Nanobody variants against a DUF5069 domain-containing protein

The target is a DUF5069 domain-containing protein from Nitrospirota.

Target sequence: MQLDDLCSKGDEAVTSALRSPRERLGGYLLLPRLIDKVRLHAQGTLPPEYVGNLLKPTGSTLDSRFLAFTGLDAEKLREAILTAKNDDAVLAWVERHAISHNPSEKEAWAEEIATYRPTPEMAEYRKKIYPELAGKVDLASISVLDMIDLDEGRIPTR

Starting nanobody sequence, numbered sequentially like the target: EVQLVESGGGVVQPGGSLRLSCAASGFDIRAYNMYWYRQAAGIERELIAAILRRSRLHYVDSVKGRFTISRDNSENTMYLQMNSLRAEDTGLYYCARDEFPGLDQLDPTPELSWGQGTLVTVSS

Folding the sequences together gives this model.
Amino acid sequence: MQLDDLCSKGDEAVTSALRSPRERLGGYLLLPRLIDKVRLHAQGTLPPEYVGNLLKPTGSTLDSRFLAFTGLDAEKLREAILTAKNDDAVLAWVERHAISHNPSEKEAWAEEIATYRPTPEMAEYRKKIYPELAGKVDLASISVLDMIDLDEGRIPTR
Amino acid sequence: EVQLVESGGGVVQPGGSLRLSCAASGFDIRAYNMYWYRQAAGIERELIAAILRRSRLHYVDSVKGRFTISRDNSENTMYLQMNSLRAEDTGLYYCARDEFPGLDQLDPTPELSWGQGTLVTVSS
Repeated sequence: MQLDDLCSKGDEAVTSALRSPRERLGGYLLLPRLIDKVRLHAQGTLPPEYVGNLLKPTGSTLDSRFLAFTGLDAEKLREAILTAKNDDAVLAWVERHAISHNPSEKEAWAEEIATYRPTPEMAEYRKKIYPELAGKVDLASISVLDMIDLDEGRIPTR
Repeated sequence: EVQLVESGGGVVQPGGSLRLSCAASGFDIRAYNMYWYRQAAGIERELIAAILRRSRLHYVDSVKGRFTISRDNSENTMYLQMNSLRAEDTGLYYCARDEFPGLDQLDPTPELSWGQGTLVTVSS
């Protein structure tokens, strides 16, 4: 069953050009989505609400966590993505320039991000911004990544 | 700078109609969850309708079938068509926008952006 089939009303295919933050490339969580955002931005088709945090090296953004984990420079990563022929070429560049991590370290980092939960303030905020989900989803306890998938129409299974 | 400007409020008799507008600037309304709230005297603001990302709609029970939320993408404006108005619909009507959690943040600021409000008075 596709995630899109699990979403209820108003559900056109997910913003179909953005992969889930849960997808991995070469063991790197977030990398497929980051590639998509960079490509869409260069094409002028990235939804404007994503632009302010794209490759932002500071704050508590997904991109900042990826940059911190890999040690990559944001500008050089952007250039690498835009010149690469495909995702595998991006991965090859990342593996050449990033701080070295073994599979276990990549998994531990991915788990840290994937299980990130909202603050109590954010849990209350979610109720204000998703009023149609009251009583259907435990908005106070689902992870940040699951909330992104829910918002974008990729209802998470766990 | 994010700005939301409501207009279209006024005085109307019960059973009448009004159309409220929320002109947005500094962002694309298609990309955000947008809301109408109302505030009657002495009461906290309450949600009445929402137009969510991907055009999902939500109405509270007291307005279902009477109010219609919509948007015009070319004017970057959200609307609330209010029909069959009742005295209890009197209040200050606000539009609001979320701080989109899908902005790829782990700890976004948990607040809404608000307009100034437009007054609706339903009286005979």

All structures and binding effects described here are computed predictions, not measurements.

The first candidate, Arg54Tyr + Leu106Asp, ranks far worse than the starting design, which remains the incumbent, or best so far. In the binder's CDR2 loop, Arg54 hydrogen-bonds to the backbone of target Asp151, while Leu106 in CDR3 nestles among target Leu62, Arg65, Tyr116 and Val144. A charge probably suits that largely nonpolar pocket poorly, but the candidate cannot be placed reliably, and either mutation could be responsible.

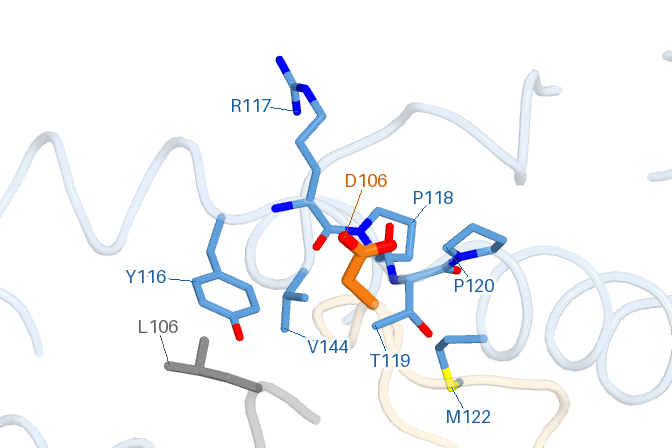
Leu106Asp overlaid on the incumbent's pose, with the old side chain gray, the new one orange, and target residues including Tyr116, Met122 and Val144 blue. These views use one predicted model apiece and draw its polar contacts as dashes; a bond that most other predictions lack is treated as absent in the text.

Arg53Gly scores below the incumbent. Arg53, in CDR2, forms a salt bridge with target Asp151 and a hydrogen bond with target Tyr130. Glycine has no side chain to supply either, which plausibly explains the decline, although the candidate's pose is uncertain.

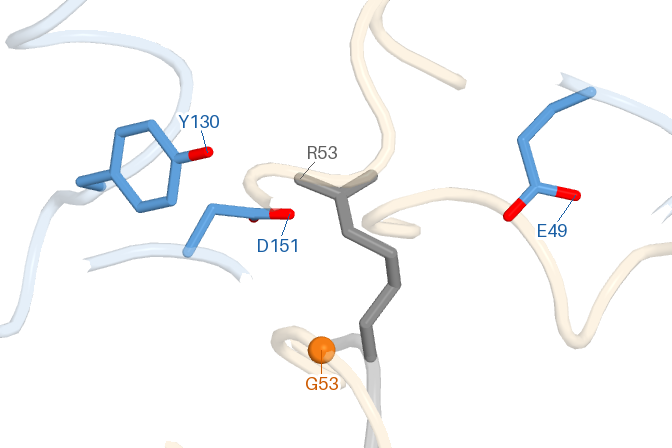
Arg53Gly overlaid on the incumbent's pose, beside target Glu49, Tyr130 and Asp151.

With Arg54Asp + Leu106Asn, predicted binding is far weaker. No dependable pose emerges, but the old contacts suggest two costs: an acid replaces arginine beside target Asp151 and Glu152, and a polar amide replaces leucine against target Leu62 and Val144.

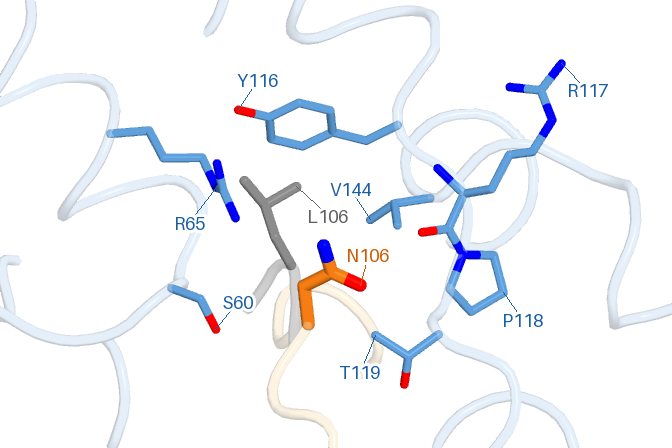
Leu106Asn with target Ser60, Arg65, Tyr116 and Val144.

Arg54Asp + His58Asp is less likely to bind, by the model. The incumbent's His58, in CDR2, rests against target Pro131, and its Arg54 lies beside target Asp151 and Glu152. Repulsion of the new Asp54 by those acids is a reasonable guess, though there is no trustworthy pose to check it against.

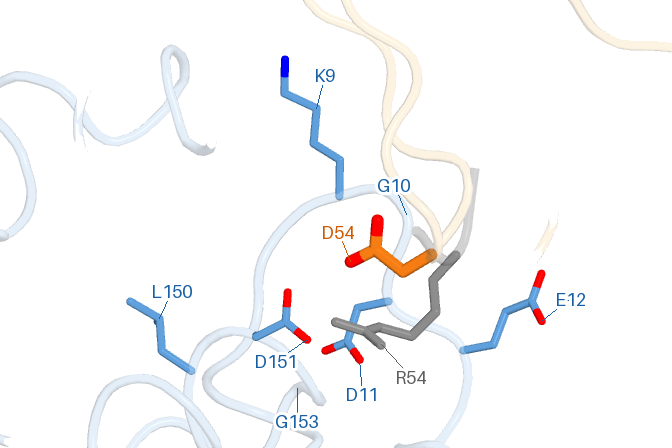
Arg54Asp overlaid on the incumbent's pose, near target Asp11, Glu12 and Asp151.

Phe100Asn ranks far better and becomes the incumbent. Phenylalanine at this CDR3 position only grazes target Tyr125, whereas asparagine lies against it and forms a hydrogen bond. The pose also shifts, bringing binder Pro101 against target Gly52 and moving binder Asp104 away from the like charge of target Glu152. Both the new bond and the reseating may contribute.

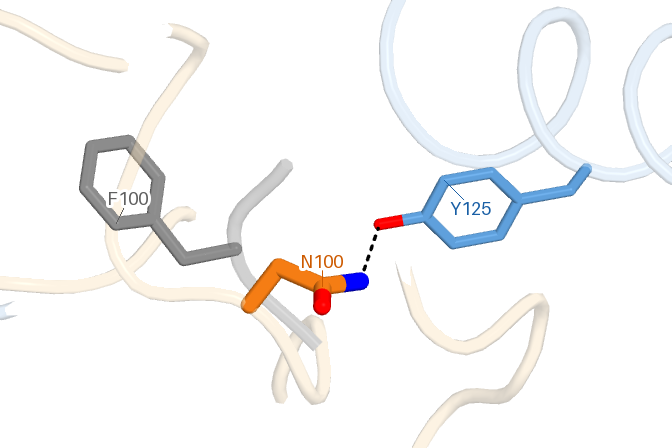
Phe100Asn beside target Tyr125, with the old binder overlaid on the new pose.

Arg54Asn + Pro101His is expected to be a weaker binder than this new incumbent. Asn54 loses arginine's hydrogen bonds to target Thr15 and the Asp151 backbone. In CDR3, His101 trades proline's contacts with target Gly52 and Asn53 for hydrogen bonds to target Glu49 and Asp151, and the pose moves. The new bonds apparently fail to cover the losses.

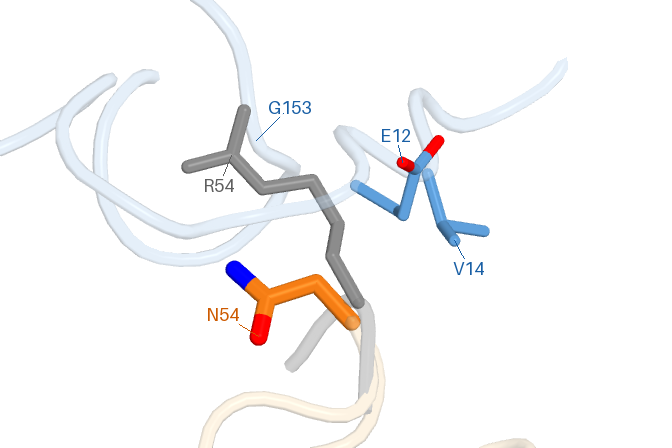
Arg54Asn near target Glu12, Val14 and Gly153, with the old binder overlaid on the new pose.

His58Asp + Leu106Val scores about level with the incumbent and is not adopted. Asp58 touches target Pro131 as histidine does. Val106 no longer reaches target Leu62, Ile113 or Val144, yet keeps the backbone hydrogen bond to target Ser60 and the packing against target Arg65 and Tyr116. A smaller nonpolar side chain seems sufficient here.

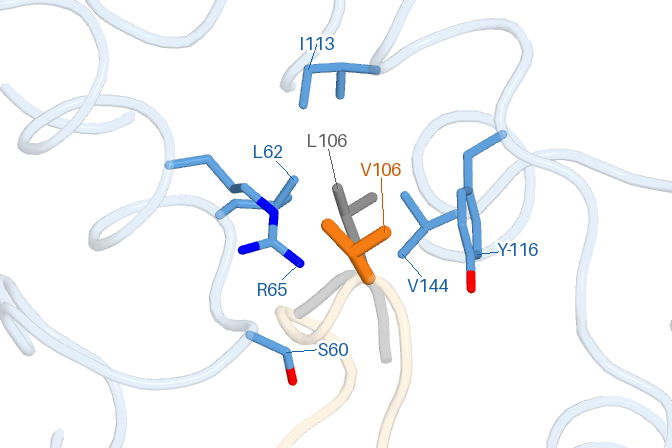
Leu106Val among target Ser60, Leu62, Arg65, Ile113, Tyr116 and Val144.

For Leu52Thr + Arg56Lys, both in CDR2, predicted binding is much weaker. Threonine gives up leucine's packing against target Pro131. Lysine still touches target Glu132 but lacks arginine's salt bridge to it, and the pose shifts. Either loss could matter, and conserving a charge evidently need not conserve an interaction.

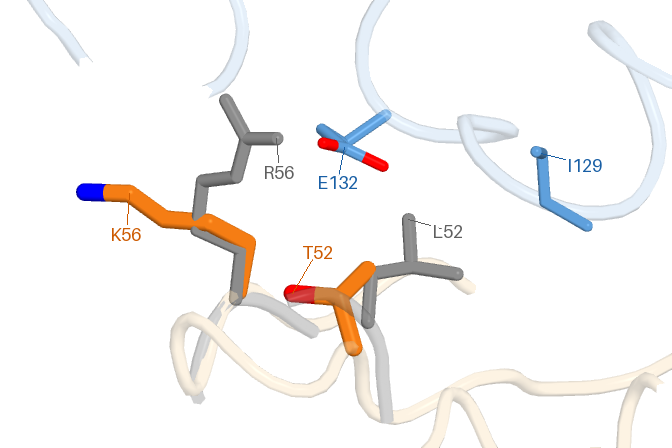
Leu52Thr + Arg56Lys near target Ile129 and Glu132, with the old binder overlaid on the new pose.

Arg30Tyr + Asp98Gly ranks worse. In CDR1, Arg30 leans on target Pro48, while tyrosine finds no lasting partner. In CDR3, glycine removes the hydrogen bond from Asp98 to target Tyr125. The backbone of binder Glu99 picks up a bond to that tyrosine, apparently without making up the difference.

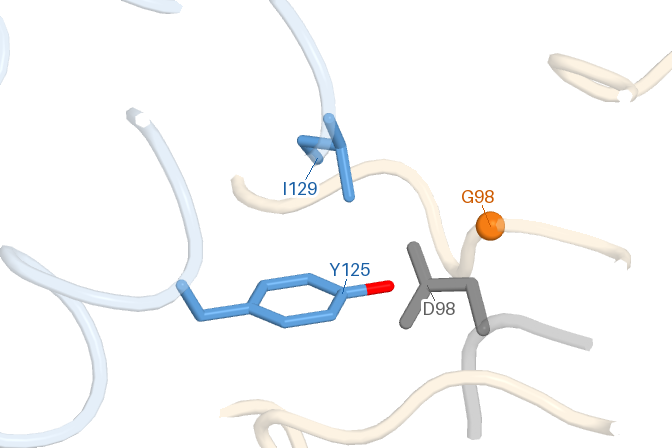
Asp98Gly with target Tyr125 and Ile129.

Asp28Glu + Leu103Gln scores far below the incumbent. Either acid at CDR1 position 28 merely brushes target Pro48, so suspicion falls on CDR3. There, glutamine exchanges leucine's packing against target Tyr130 and Asp151 for hydrogen bonds to target Glu49, Asn53, Asp151 and Glu152. Meanwhile, binder Arg54 and Asp98 lose their bonds to target Thr15 and Tyr125, respectively. Accommodating glutamine may cost more elsewhere than it gains locally.

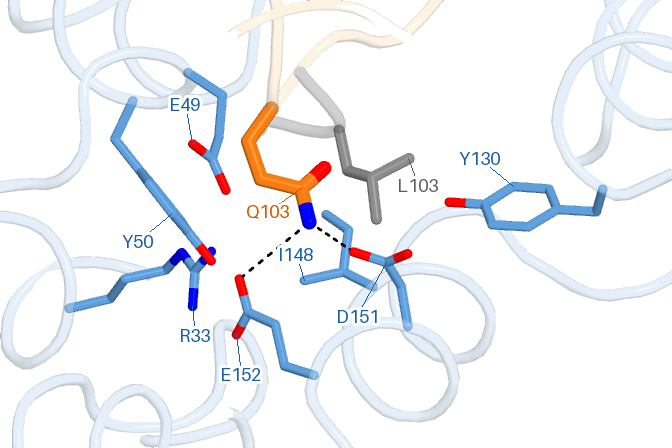
Leu103Gln among target Glu49, Tyr50, Tyr130, Asp151 and Glu152.

Arg54Asn alone is far less likely to bind, by the model. Asparagine scarcely reaches target Asp151, and arginine's hydrogen bonds to that residue's backbone and to target Thr15 disappear. Binder Leu52 also leaves target Pro131. The short amide seems unable to anchor CDR2 at this acidic patch.

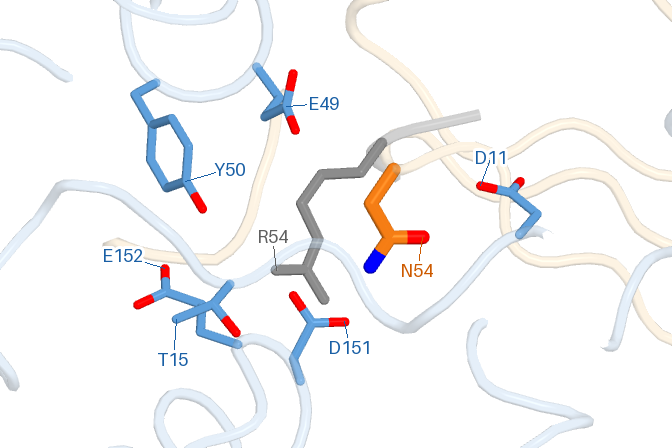
Arg54Asn with target Asp11, Thr15, Glu49 and Asp151.

Asn33Ala + Pro101Ala leaves predicted binding essentially unchanged, and the incumbent stays. Asn33, in CDR1, only skims target Ile129, while Pro101 sits against target Gly52 and Asn53. Neither alanine holds a steady contact, suggesting that these interactions are dispensable.

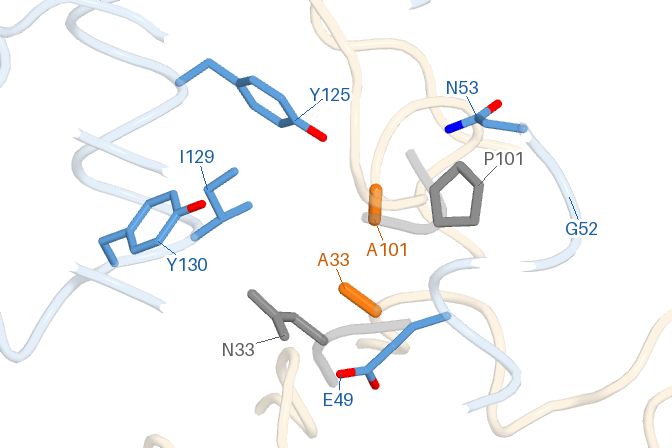
Asn33Ala + Pro101Ala with target Gly52, Asn53, Tyr125 and Ile129.

Asn33Pro + Arg54His scores above the incumbent and replaces it. Pro33, like the asparagine before it, hardly meets the target. His54 gives up target Thr15 but keeps the bond to the target's Asp151 backbone and adds hydrogen bonds to the Glu49 and Asp151 side chains. Its ring appears well suited to these acids, although a contribution from proline to loop shape cannot be excluded.

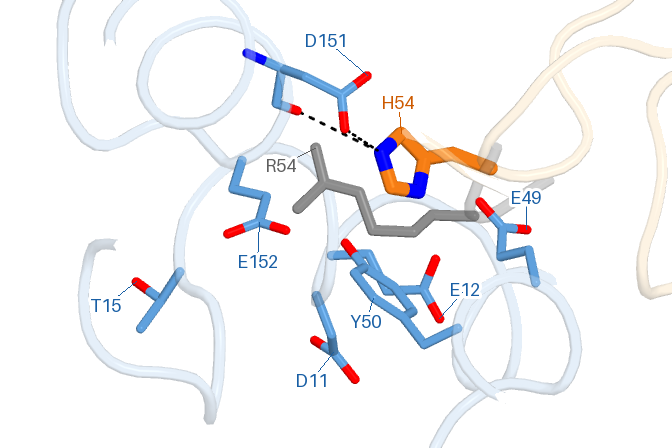
Arg54His among target Glu12, Thr15, Glu49 and Asp151.

Asp104Gln + Thr109Leu, both in CDR3, ranks about the same and is not carried forward. Gln104 forfeits aspartate's salt bridges to target Arg33 and Lys37 but retains the backbone bond with target Leu62. It also replaces a like-charge approach to target Asp63 with a hydrogen bond to its backbone, so gains and losses may cancel. Neither residue at binder position 109 engages the target consistently.

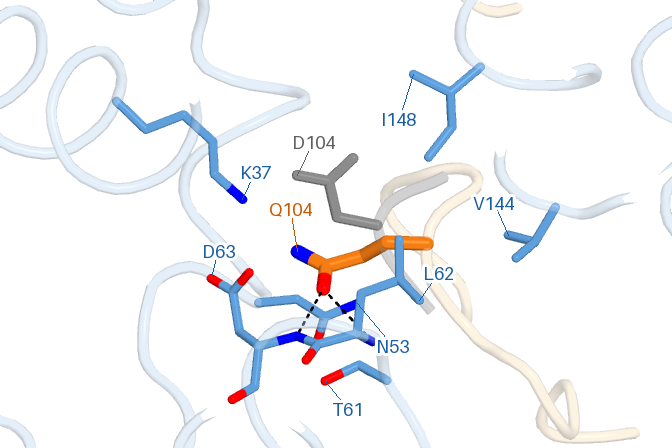
Asp104Gln with target Lys37, Asn53, Thr61, Leu62 and Asp63.

Glu99Gln + Leu103Asn is expected to be a stronger binder and becomes the incumbent. CDR3 position 99 has no stable target contact before or after. Asn103 replaces leucine's packing against target Tyr130, Ile148 and Asp151 with hydrogen bonds to that tyrosine and aspartate. Binder Arg53 also gains a bond to the target's Glu49 backbone, and binder Asn100 regains one to target Tyr125. One methylene shorter than glutamine, asparagine may fit position 103 without disturbing its neighbours, though removing the charge of Glu99 could also help.

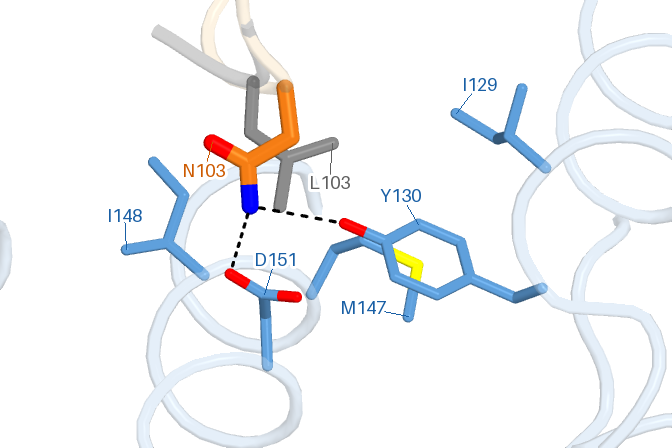
Leu103Asn with target Tyr130, Ile148 and Asp151.

The best design overall carries Asn33Pro + Arg54His + Glu99Gln + Phe100Asn + Leu103Asn. It ranks far better than the start, and its interface is predicted with confidence.

Final sequence: EVQLVESGGGVVQPGGSLRLSCAASGFDIRAYPMYWYRQAAGIERELIAAILRHSRLHYVDSVKGRFTISRDNSENTMYLQMNSLRAEDTGLYYCARDQNPGNDQLDPTPELSWGQGTLVTVSS

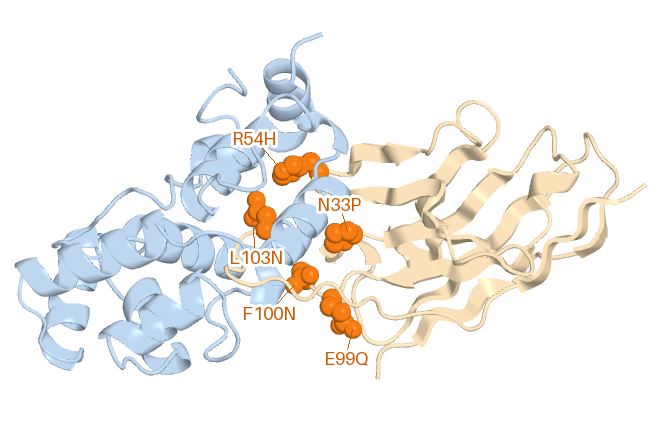
The final complex, with the target pale blue, the binder pale orange and the side chains that differ from the start as orange spheres.

Against this target, the predictions favor polar side chains of well-matched length. The clearest case is asparagine at binder position 100, which joins Asp98 in bonding to target Tyr125. Around target Asp151, they favor arginine at binder position 53, histidine at 54 and asparagine at 103, although the latter two are supported only by paired mutations. They also favor keeping a nonpolar leucine or valine at 106 against target Tyr116, with binder Leu52 and Arg56 facing target Pro131 and Glu132.

Binder positions 33, 58, 101, 104 and 109 appear more tolerant. The predictions argue directly against glycine at 53, asparagine at 54 and phenylalanine at 100. On the less certain evidence of paired mutations, they also discourage an acid at 54, glycine at 98, glutamine at 103, and aspartate or asparagine at 106.